Interviewer: This site mixes greasy side chains with many acidic ones, so a binder must cover hydrophobic surface without stranding charges away from water. The target is an Activator of Hsp90 ATPase 1 family protein from Microthrix, possibly just one domain of it.

Target: MITRAQLEEGNLVLRRTYAAGMDDVWAAITQSDRLARWYGTWTGDPESGSVMVTMNAEAEEVAPARYDITECDVPRRLSLTFGEADVRWRLDIELNGSDGATTLTFVQQDIDPDLATDMGAGWGWYLDRLGAGIDGTTPPTLDDFESTYLGA

Starting minibinder, 68 residues: SKIEELLELIKKYDEKGTNFYEFVIRFYEEKGLERLLEFLKAYLNHNFMFGSEEYRKRLRELVEEIEQ

A model of the two together, with the target as the first chain:
Amino acid sequence: MITRAQLEEGNLVLRRTYAAGMDDVWAAITQSDRLARWYGTWTGDPESGSVMVTMNAEAEEVAPARYDITECDVPRRLSLTFGEADVRWRLDIELNGSDGATTLTFVQQDIDPDLATDMGAGWGWYLDRLGAGIDGTTPPTLDDFESTYLGA
Amino acid sequence: SKIEELLELIKKYDEKGTNFYEFVIRFYEEKGLERLLEFLKAYLNHNFMFGSEEYRKRLRELVEEIEQ
Repeated sequence: MITRAQLEEGNLVLRRTYAAGMDDVWAAITQSDRLARWYGTWTGDPESGSVMVTMNAEAEEVAPARYDITECDVPRRLSLTFGEADVRWRLDIELNGSDGATTLTFVQQDIDPDLATDMGAGWGWYLDRLGAGIDGTTPPTLDDFESTYLGA
Repeated sequence: SKIEELLELIKKYDEKGTNFYEFVIRFYEEKGLERLLEFLKAYLNHNFMFGSEEYRKRLRELVEEIEQ
């Protein structure tokens, strides 16, 4: 069953536990060819403070967007901002490893409660795609999103 | 009007129980039309599973028409 996002003090919080070590989960998030399996690709030089990310799992082609890296503590924490105008997302990812398993905590800061259902469904879908890649199983589809992640 | 069409399209998105229309109405009241159109374009550009391809295309068309 799908673990739902929660609102905690104005932040959107999702958690997932993956059957992999922290370095493996970190690689799945931070290496472009691994990220490509569930979210998108990136180019550029992370040491410059930003990368260009192109999402690849959306229903239509998505233009590259600049993601600013505001914190990177390998292999435990990654903080990012991206967006434009009134749509600017502040994201924190934290990994906690134990006994060959890693719990990922995803936080999107300062979300409007009326956007929480939409955003929580979207991030939940992506995080389950990450999990499917780790497990070698079939990731959720776009049809799954509408029927399972958004709707009742 | 085109604005009425836009709002009706956004309201239709919430038929599955999301609350995007309520956010949009409040945003529109607080920030005005120009800021709402900029928000919608930015929201579409970041593509967090927002709508079907057909829905997104129609939404972009309406935004562009209103800006003209």

How do we judge a substitution in the binder?

Designer: All structures and changes in binding here are computed, not measured. Each mutant is compared with the template, the best design so far.

Interviewer: What does phenylalanine 48 to tyrosine do?

Designer: It is predicted to be neutral, so the template stands. In its binder loop, Phe48 lies against the target's Met55, Phe82, Trp89, Met119 and Trp123, while Tyr48 finds no lasting partner. The contacts don't explain why that loss costs so little.

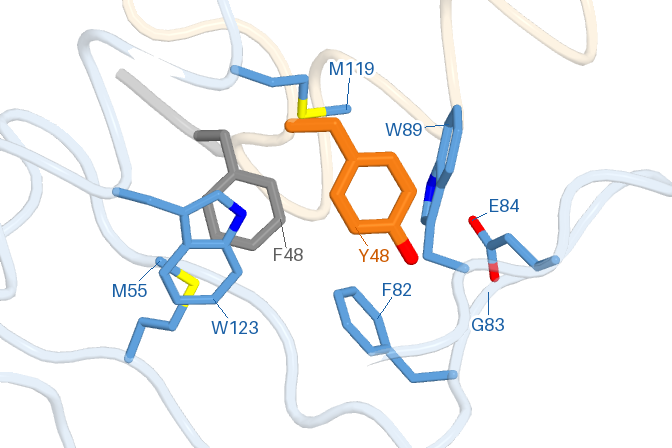
Phenylalanine 48 to tyrosine near target Phe82, Trp89 and Trp123, with the old side chain gray, the new one orange and target residues blue. Only one of the repeated predictions is pictured each time, with dashes for its possible hydrogen bonds; the description keeps to bonds found in a majority of the models.

Interviewer: And phenylalanine 48 to glutamine?

Designer: Predicted affinity rises, and this mutant becomes the template. Gln48 leaves the hydrophobic cluster to rest on the target's Glu58, Glu60 and Val62, and its backbone hydrogen-bonds to Glu58 and Ala59. Binder His46 now reaches target Trp89 and Glu84. A polar residue probably lets the loop settle along this acidic edge.

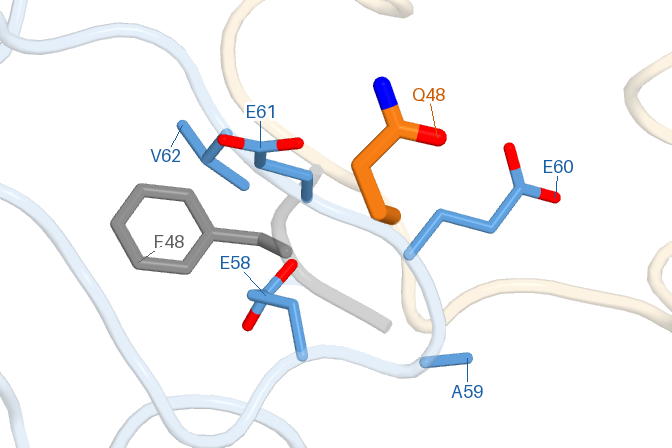
Phenylalanine 48 to glutamine beside target Glu58, Ala59 and Glu60, with the old binder laid onto the new pose.

Interviewer: What about threonine 18 to serine?

Designer: It underperforms in silico. In the binder's first loop, Thr18 sits against target Thr117 and Asp118. Ser18 trades that packing for a hydrogen bond to Asp118, and binder Gln48 loses its backbone bond to target Ala59. The missing methyl group may be worth more than the new bond.

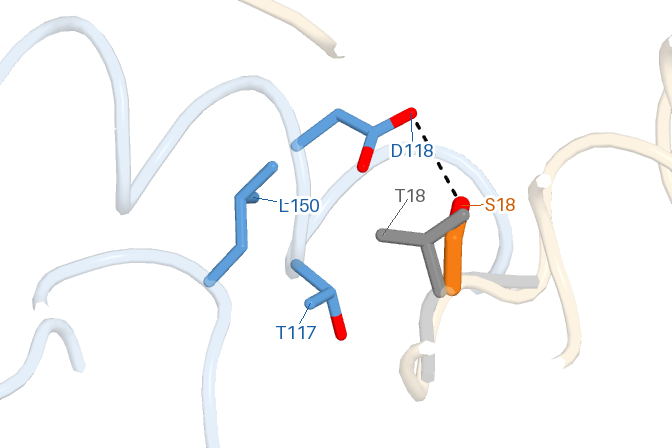
Threonine 18 to serine near target Thr117 and Asp118.

Interviewer: Suppose we combine arginine 35 to glycine, tyrosine 43 to phenylalanine and methionine 49 to glutamine.

Designer: Together they are predicted to impair binding. In helix 3, Gly35 gives up a salt bridge to target Asp86, while Phe43, like the tyrosine, only grazes the target. In the loop, Gln49 keeps methionine's packing but loses the backbone bond to target Glu58. Glycine may also loosen the helix, but no single cause can be isolated.

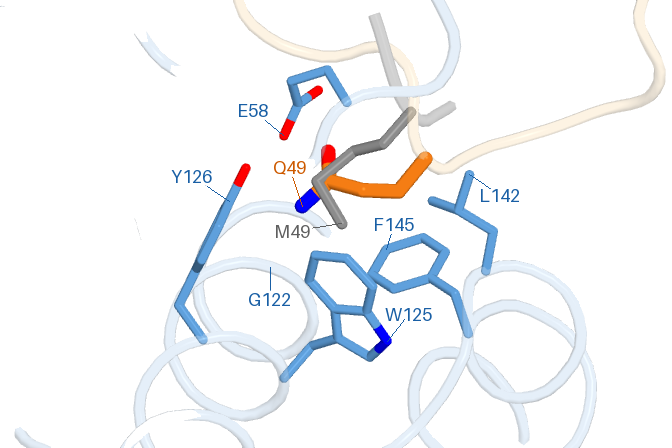
Methionine 49 to glutamine among target Glu58, Trp125, Leu142 and Phe145.

Interviewer: How does methionine 49 to histidine fare alone?

Designer: Predicted affinity falls. His49 adds a hydrogen bond to target Glu58 and touches Gly122, but lets go of Leu142. Binder helix 3 also loses contacts with target Glu84, Asp86 and Val87, so the new bond may not repay the losses.

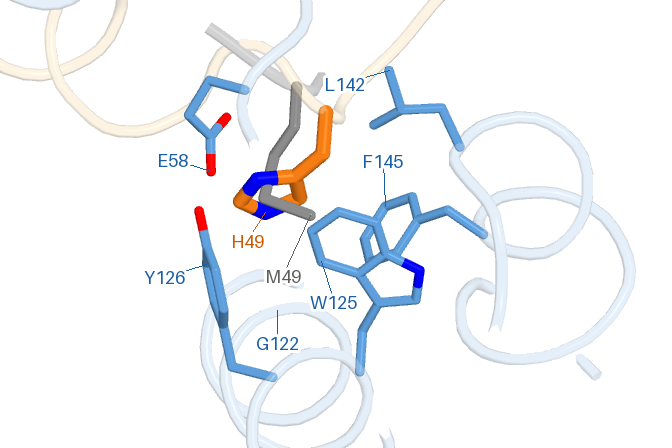
Methionine 49 to histidine near target Glu58, Gly122 and Leu142.

Interviewer: And asparagine 19 to lysine with glutamate 22 to asparagine and methionine 49 to histidine?

Designer: That combination is predicted to be deleterious. Lys19 rests on target Asp114 as asparagine does, forming no salt bridge, and Asn22 in helix 2 now leans on it too. His49 bonds to target Glu58 but misses Trp125 and Leu142. The other two substitutions do not rescue it.

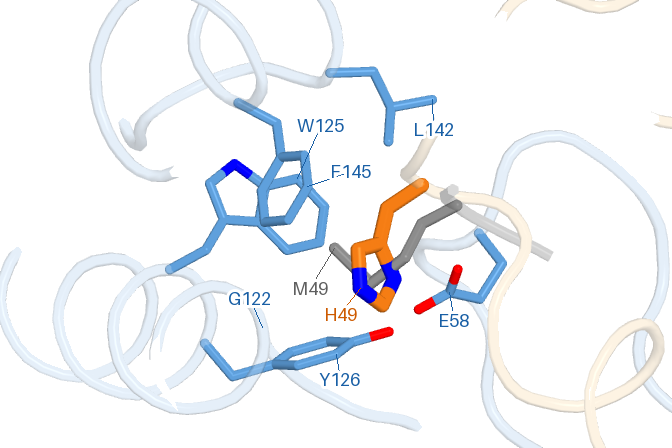
Methionine 49 to histidine in this triple mutant, near target Glu58, Trp125 and Phe145.

Interviewer: What happens with lysine 16 to threonine?

Designer: The mutant underperforms in silico. From helix 1, Lys16 forms a salt bridge with target Glu146, whereas Thr16 just brushes Ala152. Threonine presumably lacks both the reach and the charge for that acid.

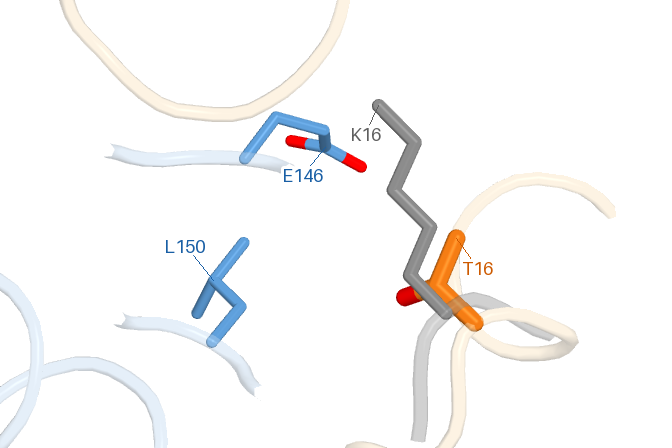
Lysine 16 to threonine near target Glu146 and Leu150.

Interviewer: And tyrosine 13 to aspartate, in the same helix?

Designer: It is predicted to impair binding. Tyr13 only skims target Leu150, and Asp13 holds on to nothing. So little contact is lost that charge may be the reason, since this brings another acid toward an acidic surface.

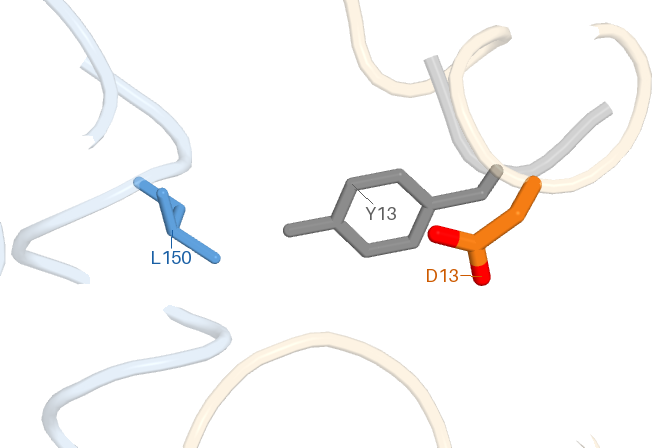
Tyrosine 13 to aspartate near target Leu150.

Interviewer: What about asparagine 47 to phenylalanine?

Designer: This is predicted to be beneficial, and it is carried into the template. Asn47 touches target Trp89, but Phe47 reaches Phe82 and Met119 as well. The loop thus returns an aromatic ring to the cluster that position 48 has left, probably burying more hydrophobic surface while Gln48 stays at the edge.

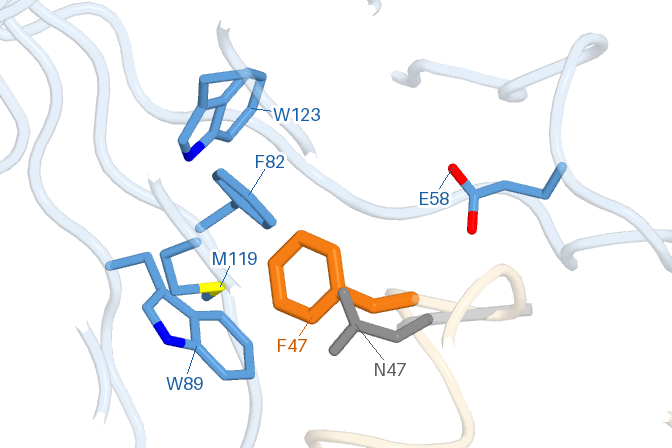
Asparagine 47 to phenylalanine among target Phe82, Trp89 and Met119.

Interviewer: Then phenylalanine 47 to histidine?

Designer: Predicted affinity falls sharply. His47 keeps target Met119 but loses Phe82 and Trp89. A flat ring alone seems insufficient: histidine is smaller and polar, and its nitrogens are costly to bury without partners.

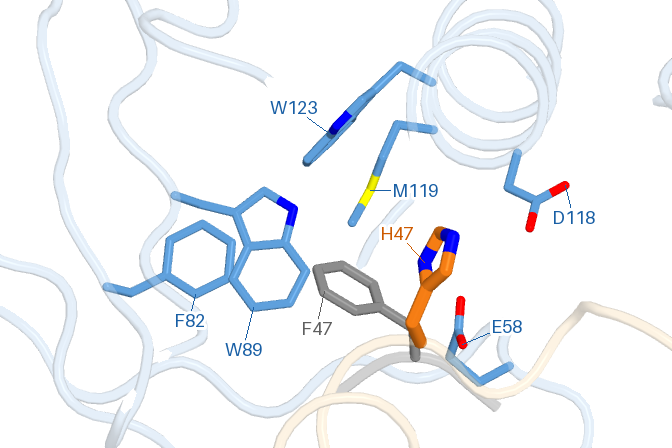
Phenylalanine 47 to histidine near target Phe82, Trp89 and Met119.

Interviewer: Take phenylalanine 20 to tryptophan, glutamate 22 to methionine and methionine 49 to histidine together.

Designer: The mutant outperforms in silico, and all three enter the template. In helix 2, Trp20 keeps phenylalanine's contact with target Leu115 and adds packing and a hydrogen bond to Asp118. Met22 hardly meets target Asp114, but removes a negative charge near it. His49 again exchanges target Leu142 for Gly122 and an extra bond to Glu58. Since histidine alone underperforms on an earlier template, its value here is uncertain, and the credit belongs to the set.

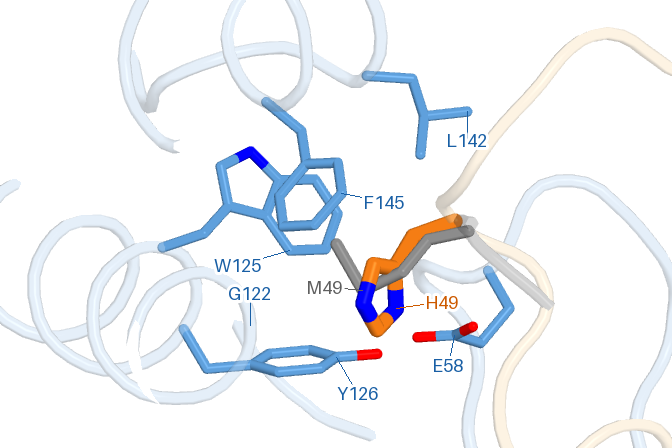
Methionine 49 to histidine in this combination, beside target Glu58, Gly122, Trp125 and Phe145.

Interviewer: What does phenylalanine 47 to proline do?

Designer: It is predicted to be strongly deleterious. Phe47 now nestles among target Met55, Phe82, Trp89 and Trp123, whereas the proline mutant cannot be placed reliably on the target. Proline probably both empties the pocket and constrains the loop.

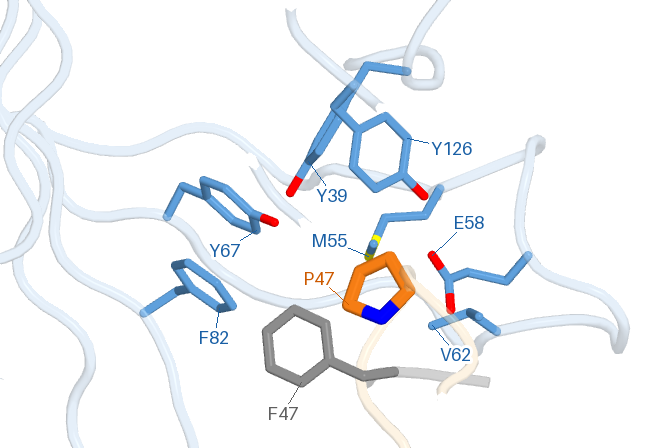
Phenylalanine 47 to proline near target Met55 and Phe82, with the mutant laid onto the template's pose.

Interviewer: And arginine 35 to leucine?

Designer: Predicted affinity is essentially unchanged, and the template keeps arginine. By now Arg35 makes only glancing contact with target Asp86, as does Leu35. The earlier salt bridge is already gone, so there seems little to lose.

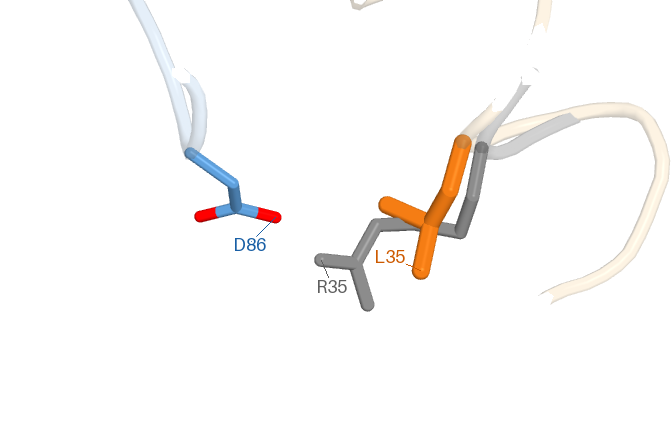
Arginine 35 to leucine near target Asp86.

Interviewer: How about alanine 42 to leucine?

Designer: That is predicted to impair binding. Ala42 in helix 3 fits against target Glu84 and Val87, and Leu42 keeps only Glu84. Binder Trp20 also loses its bond to target Asp118, suggesting that the extra bulk nudges the binder out of position.

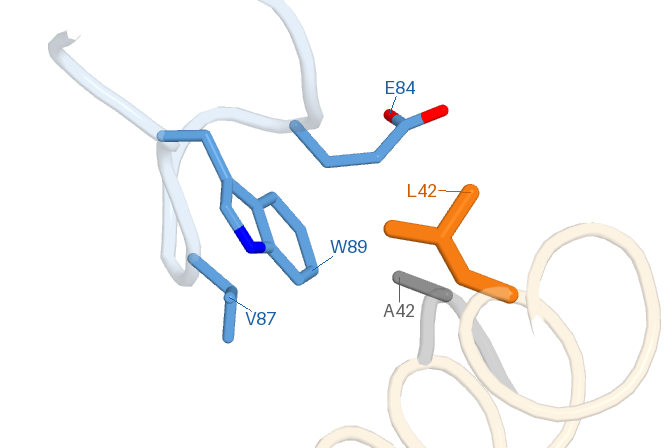
Alanine 42 to leucine near target Glu84, Val87 and Trp89.

Interviewer: Consider phenylalanine 23 to leucine, arginine 35 to glutamine and phenylalanine 50 to arginine.

Designer: With these, predicted affinity falls. Leu23 in helix 2 retains target Asp112 and Leu115 and adds Asp114, while Gln35 drifts clear of Asp86. In the loop, Arg50 stays on target Phe145 and gains a salt bridge to Asp118, but binder Trp20 loses its bond to that acid. They may compete, though the three substitutions cannot be separated.

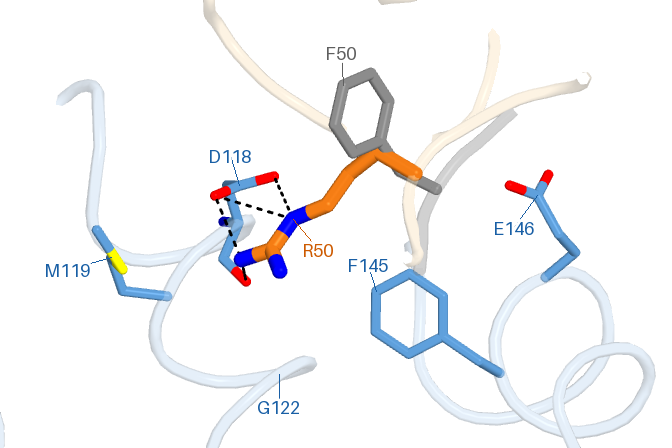
Phenylalanine 50 to arginine near target Asp118 and Phe145.

Interviewer: And phenylalanine 39 to leucine?

Designer: It underperforms in silico. From helix 3, Phe39 spans target Val87 and Leu115, but Leu39 reaches only Val87. Binder Tyr43 also loses its hold on target Asp118 and Met119. The larger ring probably bridges the two hydrophobic spots and steadies its neighbour.

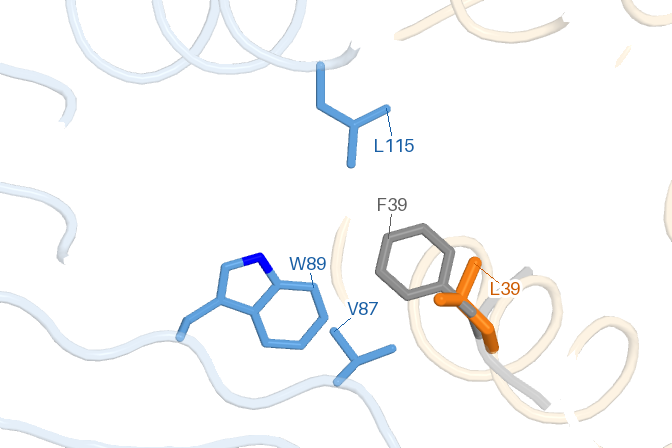
Phenylalanine 39 to leucine near target Val87 and Leu115.

Interviewer: Which design is best overall?

Designer: The template carrying Trp20, Met22, Phe47, Gln48 and His49. It far outperforms the starting design in silico, with a confidently modelled interface.

Final design: SKIEELLELIKKYDEKGTNWYMFVIRFYEEKGLERLLEFLKAYLNHFQHFGSEEYRKRLRELVEEIEQ

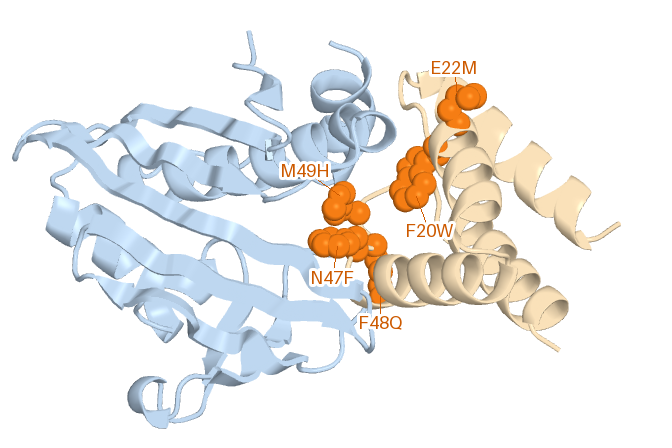
The final complex, with the target pale blue, the binder pale orange and side chains that differ from the start as orange spheres.

Interviewer: So what does this target want from a binder?

Designer: Above all, the predictions favor a hydrophobic aromatic at binder position 47, filling the pocket of target Met55, Phe82, Trp89 and Trp123. Beside it they favor glutamine at 48, with the loop backbone bonding along target Glu58 to Glu60. Helix 3 does best with a large ring at 39 and a small side chain at 42, both on target Val87. Binder Lys16 supplies positive charge for target Glu146, Thr18 provides packing on Asp118, and Trp20, Met22 and His49 are favored only as a group. Position 35 tolerates leucine.

The predictions argue against histidine or proline at 47, bulk at 42, an acid at 13, and shorter side chains at 16, 18 or 39. Even on this acidic surface, they give no reason to add a hydrogen bond or salt bridge at the expense of existing packing.